Interviewer: The site on this Nif11 domain-containing protein sets greasy helical side chains beside a loop that mixes acidic, polar and aromatic groups. How does a 74-residue minibinder cover such a surface without burying polar groups that have no partner?

The target sequence: MARIEVVNFLQKLVHQSELQTKLKTLPKLEVLTYAAQAGYKFTEQEFDDTVWELEIYLANKLGENFDLTFSLWETMWGKYYLEYLAANVIDSLSQKEIDEFLNR

The starting binder: SIDYEGMTIEELLEAAKALLDAVKAAGMPEEIVAAARQFYEKVFELKRSRPKDAEGYLRFLARQLRILVKIASQ

Modelled complex:
Amino acid sequence: MARIEVVNFLQKLVHQSELQTKLKTLPKLEVLTYAAQAGYKFTEQEFDDTVWELEIYLANKLGENFDLTFSLWETMWGKYYLEYLAANVIDSLSQKEIDEFLNR
Amino acid sequence: SIDYEGMTIEELLEAAKALLDAVKAAGMPEEIVAAARQFYEKVFELKRSRPKDAEGYLRFLARQLRILVKIASQ
């Protein structure tokens, strides 16, 4: 449930560059407040968990080993996390791969 | 931008150290300095531990370095 909401929000950012530009410099809390006001239903914990699962999924696709104790996006949240998530996580997955991720 | 594809783990570690030193010297925001430090420590851990499937970890860390350099260059 929440996983679908998070993916839908991130896909909106991929497809609406004007929205991504507007939000990309905001602190994480303000971005999550925006998502809630726009009708997306997930907590910060659910957002973080979904992003980690997406990073694991992407790493498996790329033949990488993903270390759950390390995430660059957590140390750079506020200024760069949306750009990372949109350009380097979600946009790296096809719609078929996203659908597969959501059926897990 | 610097091309980090095909790097050995020793070359990656040197690049990570150079990035950390550069962001500290430039007085960049603490979150960027912390990210560069954590990255350097992770690469150092990879070099020390030498896991059997180190290539997968090397590919992951090399991709993260490219992202970090791009962000630090903004």

Designer: It presents its second and third helices to the site. Every verdict on binding here, like every structure, comes from computation rather than experiment. Each variant is made from the best design so far, the baseline, and compared with it.

Interviewer: Would the I71Y variant be a stronger or a weaker candidate for binding?

Designer: Stronger, by prediction, so it becomes the baseline. On the binder's third helix, isoleucine rests against target M76 and Y80. Tyrosine reaches W73, Y80 and E83, and hydrogen bonds form with target Y80 and N88. A ring with a polar tip probably suits this partly aromatic, partly polar patch. Binder Q64 also gains a hydrogen bond to target W73.

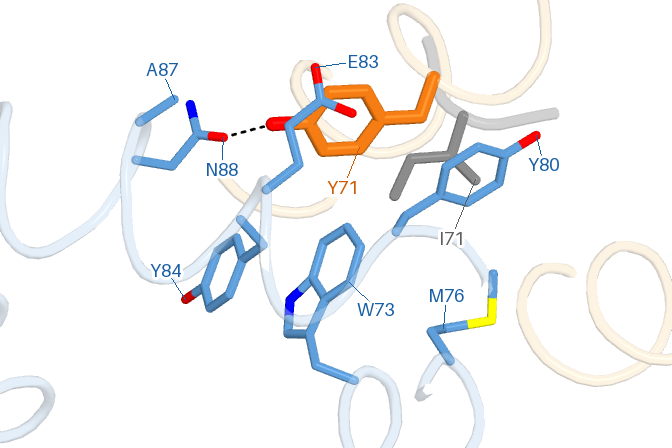
I71Y, with the old side chain gray, the new one orange, and target residues including W73, Y80, E83 and N88 blue. In every panel, a dashed line is a polar contact in that particular model; some don't hold up in repeat predictions, and the text doesn't count them.

Interviewer: Would Y4N count as an affinity-maturing mutation?

Designer: No, predicted affinity stays flat, and the baseline stands. Neither residue at this binder loop position holds a lasting contact with the target, and the small shifts elsewhere have no clear net effect.

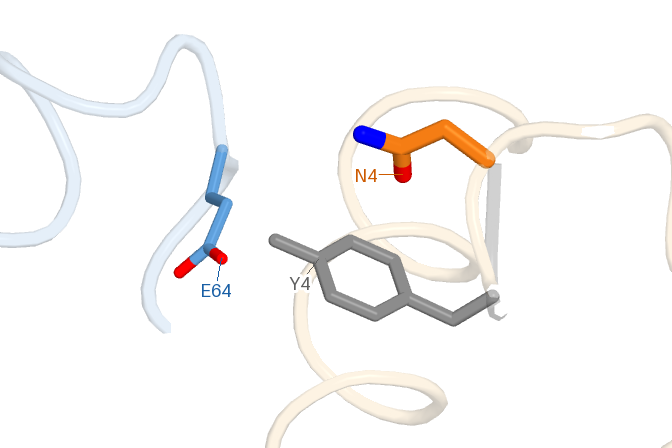
Y4N, shown with target E64.

Interviewer: How does I67V stack up against the baseline?

Designer: Behind it in predicted binding. This third-helix isoleucine touches target W73, Y84 and N88, while valine, one carbon smaller, reaches only Y84. Binder Y71 loses W73 too, so the extra carbon seems to help fill this part of the interface.

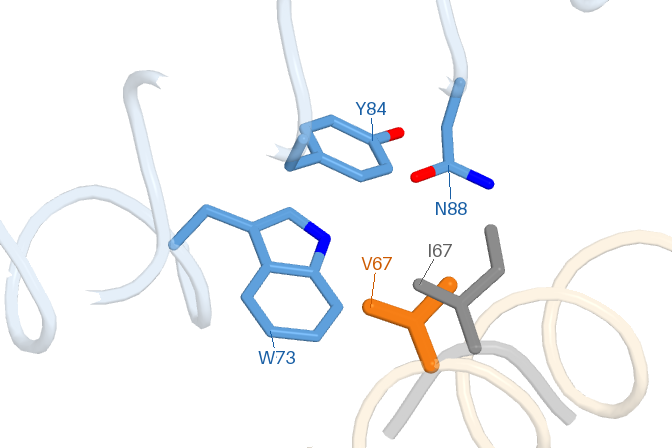
I67V beside target W73, Y84 and N88.

Interviewer: Pick the word for binding with F60I: stronger or weaker?

Designer: Weaker, and the predicted drop is large. From the third helix, F60 lies across target loop residues E64, F66, D67 and F70. A smaller, branched side chain probably cannot replace that flat face, though the variant has no reliable placement in which to inspect it.

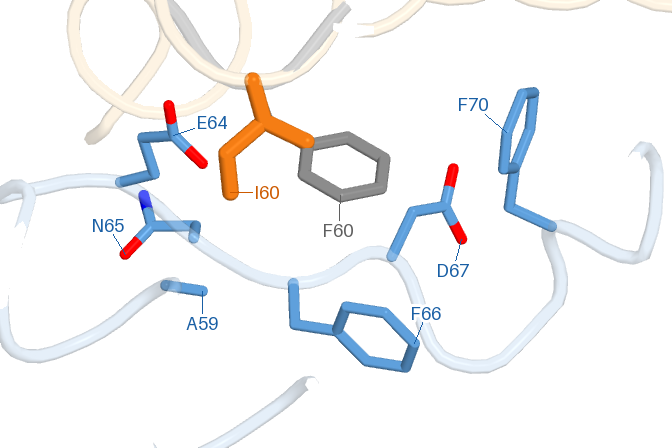
F60I laid onto the baseline's pose, near target E64, F66, D67 and F70.

Interviewer: Do G56R and Y71F together impair binding?

Designer: Yes, modelled binding is badly impaired, and the binder's position becomes uncertain. In the baseline, third-helix G56 pairs backbone to backbone with target N65, a close approach that arginine might obstruct. Y71F removes the hydroxyl from a residue that hydrogen-bonds to target N88. The blame cannot be divided between them.

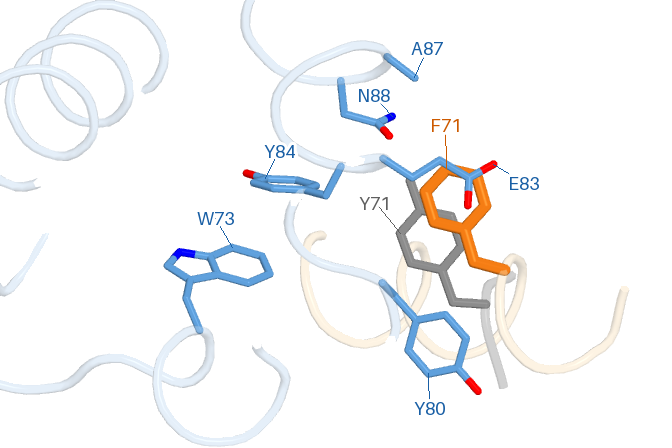
Y71F among target W73, Y80, E83, Y84 and N88.

Interviewer: Would F60L with Y71F make a stronger or a weaker candidate?

Designer: Weaker, the prediction suggests. Leucine keeps target E64 and F66 but lets go of D67 and F70. Binder F71 still sits against target Y80 and E83, without the tyrosine's hydrogen bonds. Either loss could contribute.

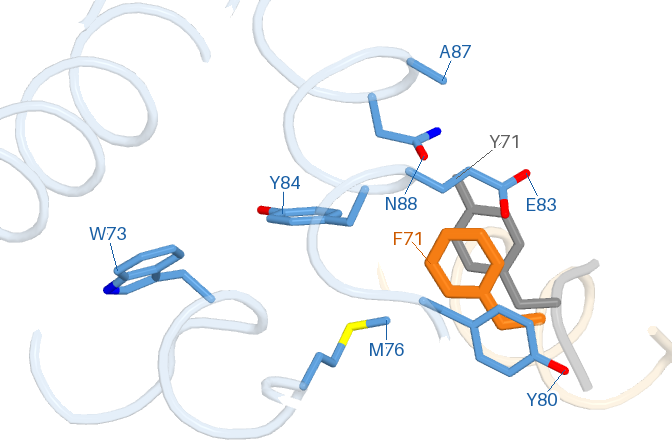
Y71F with target M76, Y80, E83, Y84 and N88.

Interviewer: Would K42N be considered affinity-maturing?

Designer: No, it sharply erodes predicted affinity. This second-helix lysine forms a salt bridge with target D67, hydrogen-bonds to T69 and leans on F70. Asparagine is short and neutral, so it probably cannot do all three jobs, and no dependable bound arrangement emerges.

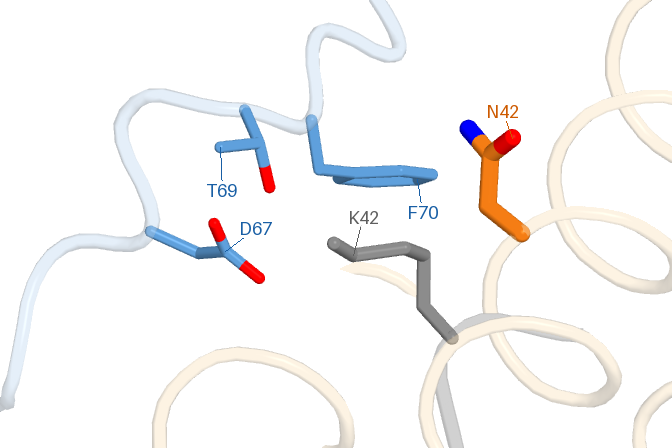
K42N facing target D67, T69 and F70.

Interviewer: Where does Q74K stand against the baseline?

Designer: Roughly level in computed binding, so it is not kept. The binder's terminal glutamine only grazes target Y80 and E83. Lysine makes a salt bridge with E83 but also approaches target K24, so attraction and repulsion may cancel.

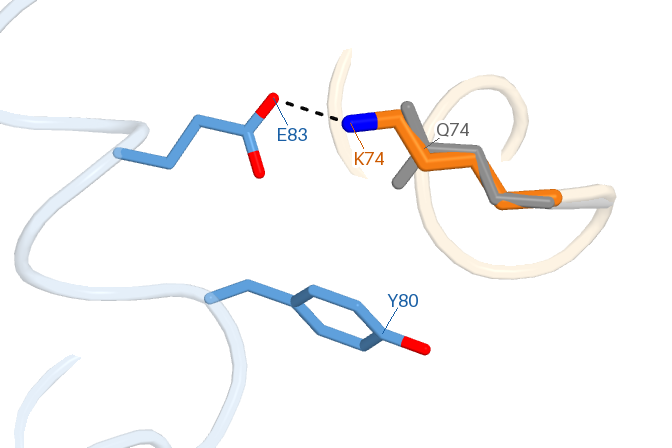
Q74K near target Y80 and E83.

Interviewer: Which word fits binding with Q64L, stronger or weaker?

Designer: Weaker, as modelled. On the third helix, Q64 touches target F70 and hydrogen-bonds to W73. Leucine's side chain cannot make that bond, a plausible cause, although the variant's placement is too uncertain to confirm it. Aromatic surroundings can still call for a polar partner.

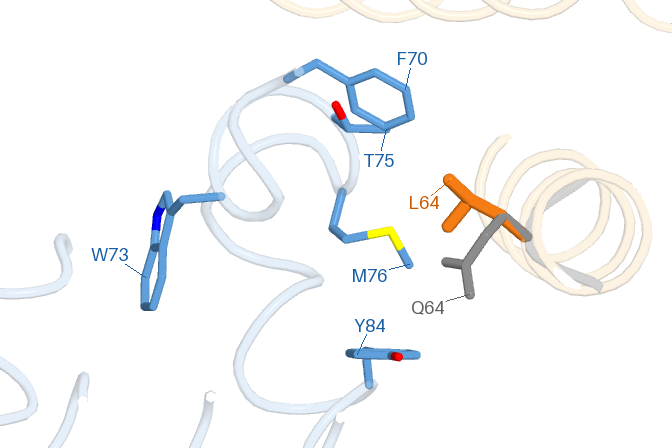
Q64L among target F70, W73, M76 and Y84.

Interviewer: Does the pair I32F and D53N impair binding?

Designer: No, it improves predicted binding, and both mutations join the baseline. On the second helix, position 32 trades contact with target Y80 for M76, and methionine often fits well against a ring. In the binder's loop, N53 gives up the aspartate's hydrogen bonds to target N65, but removing a negative charge near an acidic loop may help. Neither mutation can be credited alone.

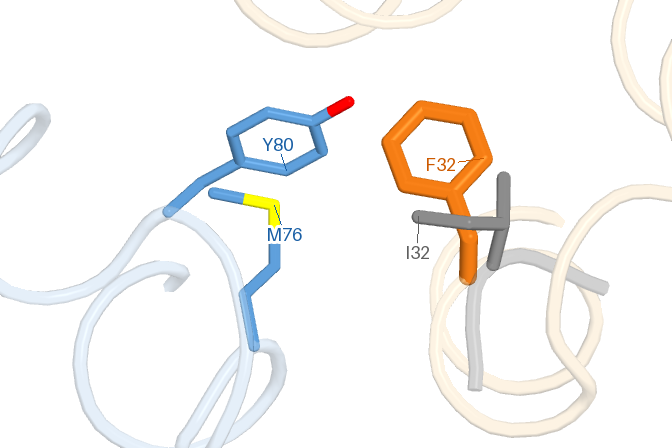
I32F beside target M76 and Y80.

Interviewer: Is I67F a stronger or a weaker candidate?

Designer: Much weaker, by prediction. Phenylalanine keeps target Y84 and N88 but loses L72. Binder Y71 also loses its hydrogen bond to target N88, though binder Q64 gains one to Y84. Since valine falls short too, position 67 appears to need a particular size and shape.

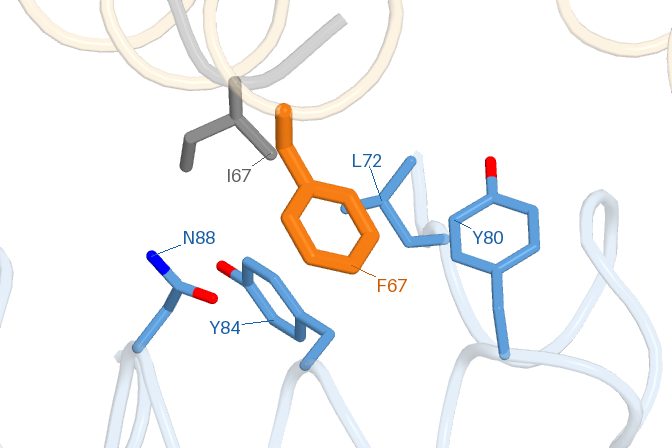
I67F with target L72, Y80, Y84 and N88.

Interviewer: Would F60L by itself mature affinity?

Designer: No, expected affinity falls steeply. F60 now spans target E64 through D67, plus F70, whereas the leucine variant finds no trustworthy fit. The penalty exceeds that of F60L with Y71F, but the baselines differ. Both results suggest that the ring matters.

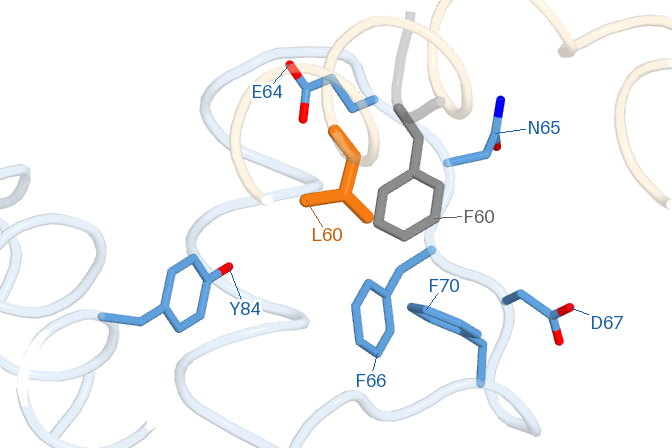
F60L against target E64, N65, F66, D67 and F70.

Interviewer: How does A35F with Q38S compare with the baseline?

Designer: Far behind on predicted binding. Both sit on the second helix. A35 only brushes target F70 and T75, while phenylalanine presses on both and on L72. Serine, however, loses the glutamine's hydrogen bond to the target T69 backbone and its contact with F70. Binder F60 loses F70 as well. Either mutation may be responsible.

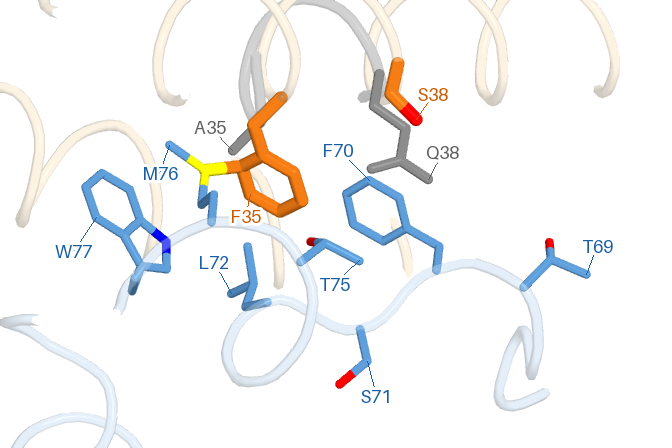
A35F and Q38S near target T69, F70, L72 and T75.

Interviewer: Stronger or weaker for R63G?

Designer: Far weaker in the prediction, with no well-defined complex. This third-helix arginine lays its chain along target L58, L62 and E64 and pairs its charge with E64. Glycine removes all of that, and its flexibility may also loosen the helix.

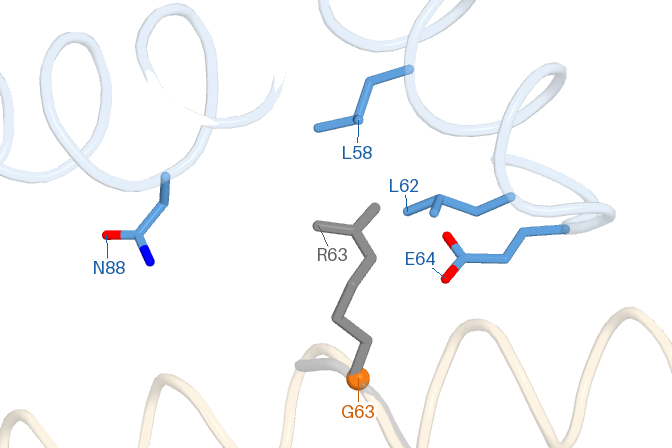
R63G laid onto the baseline's pose, with target L58, L62, E64 and N88.

Interviewer: Does L61Y impair binding?

Designer: No, computed binding improves, and L61Y is carried forward. Leucine at this third-helix position has no persistent target contact. Tyrosine reaches target D67 and F70 and hydrogen-bonds to D67. Its length and hydroxyl seem well matched to a spot where an acid lies beside a ring.

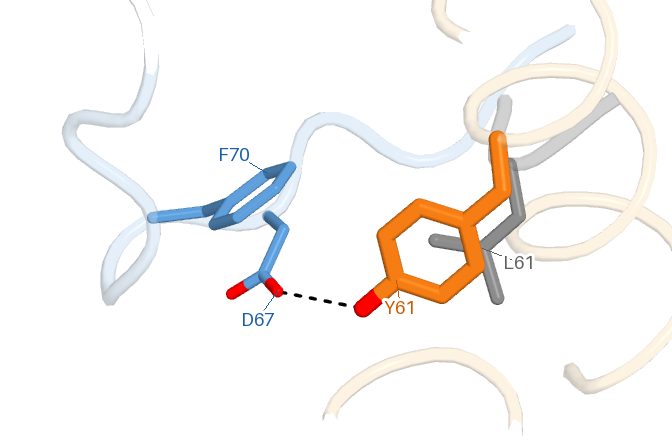
L61Y beside target D67 and F70.

Interviewer: Would Q74V give a stronger or a weaker candidate?

Designer: A much weaker one, as predicted. The terminal glutamine hardly meets target E83 and valine makes no regular contact, so the local change does not explain the size of the drop. Binder Q64 and I67 both lose target W73, which hints at a wider shift.

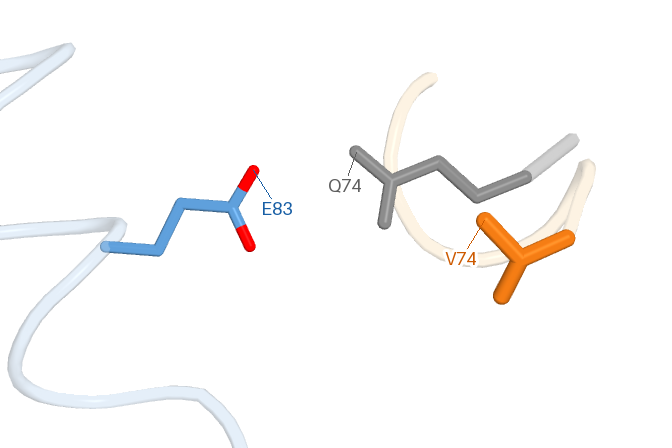
Q74V, shown with target E83.

Interviewer: Would N53F with F60W be affinity-maturing?

Designer: No, it heavily erodes modelled affinity. Position 53 loses the backbone hydrogen bond that it makes to target N65 in this baseline. Tryptophan adds target A59 but drops N65. Binder K42 loses its salt bridge, and binder Q64 and I67 lose target W73. The bigger ring might displace the binder, but its effect is not separated from that of N53F.

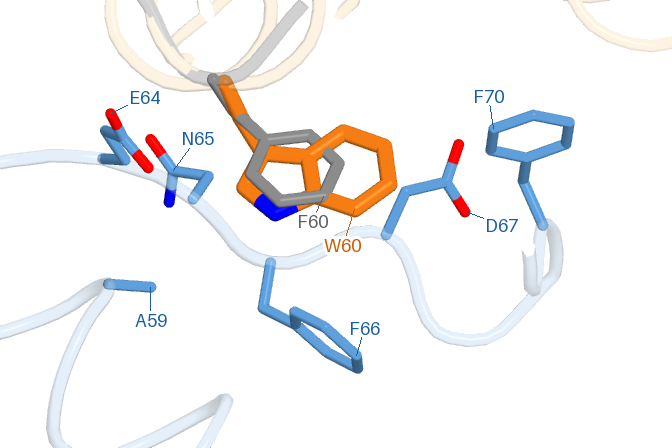
F60W among target A59, E64, N65, F66 and D67.

Interviewer: How does E31R stack up?

Designer: Behind the baseline in predicted binding. The second-helix glutamate skims target T75, M76 and K79. Arginine lies against target W77 and hydrogen-bonds to its backbone, but binder A35 loses target M76, and binder Q64 and I67 again lose W73. A new grip at the edge may come at the centre's expense.

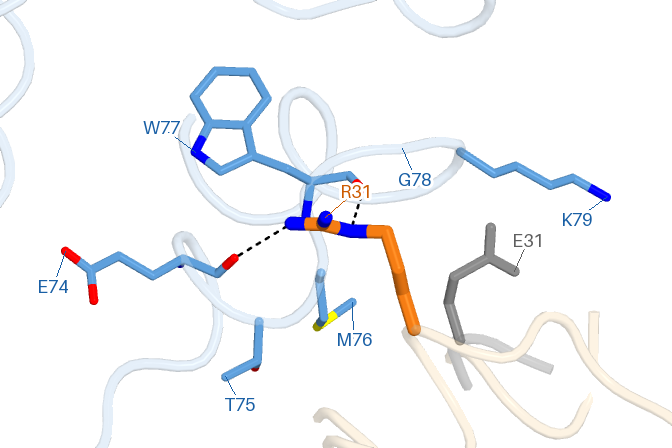
E31R near target T75, M76, W77 and K79.

Interviewer: And the word for A35F with Y57H: stronger or weaker?

Designer: Weaker, by a wide predicted margin. Phenylalanine keeps the alanine's contacts with target L72 and M76 and adds T75. On the third helix, histidine keeps target N65 but loses the tyrosine's contact with D67. Both variants containing A35F fare poorly, which suggests crowding, but each carries a second mutation.

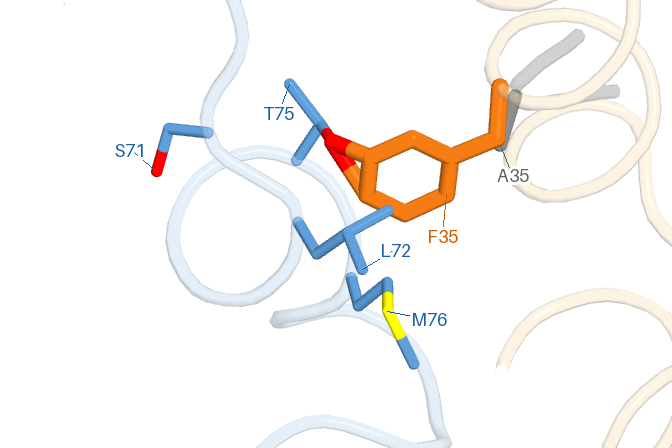
A35F with target S71, L72, T75 and M76.

Interviewer: Which design is best overall?

Designer: The one carrying I32F, D53N, L61Y and I71Y. It is predicted to bind far better than the start, and its interface is modelled with confidence.

Its sequence: SIDYEGMTIEELLEAAKALLDAVKAAGMPEEFVAAARQFYEKVFELKRSRPKNAEGYLRFYARQLRILVKYASQ

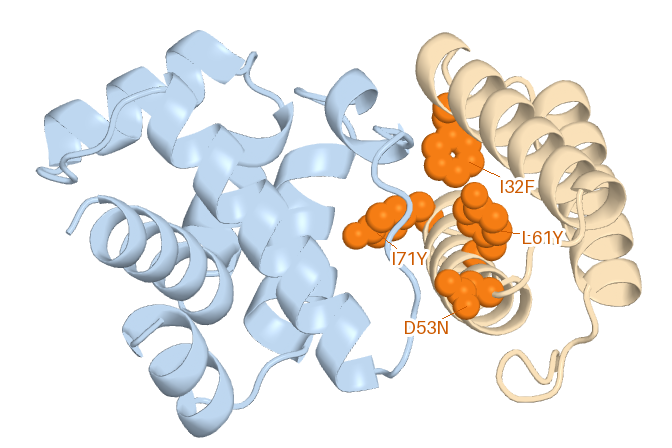
The final complex, with the target pale blue, the binder pale orange and the side chains that differ from the start as orange spheres.

Interviewer: So what does this target want from a binder?

Designer: Along the target's loop, the predictions favor phenylalanine at binder position 60, flanked by long positive side chains: K42 for target D67 and R63 for target E64. They also favor tyrosine at 61, which offers packing and a hydrogen bond together. Binder G56 and Y57 stay close to target N65, though neither is changed alone.

Against the target's helices, they favor binder Y71 reaching target N88, a polar Q64 bonding to target W73, and isoleucine at 67 over valine or phenylalanine. Binder F32, over target M76 and Y80, is supported only together with a neutral N53.

They argue against replacing the ring at 60 with an aliphatic chain, shortening and neutralizing 42 or 63, putting valine at 74 and, less certainly, adding bulk at 35. Above all, they favor new contacts that leave the existing hold on target D67 and W73 intact.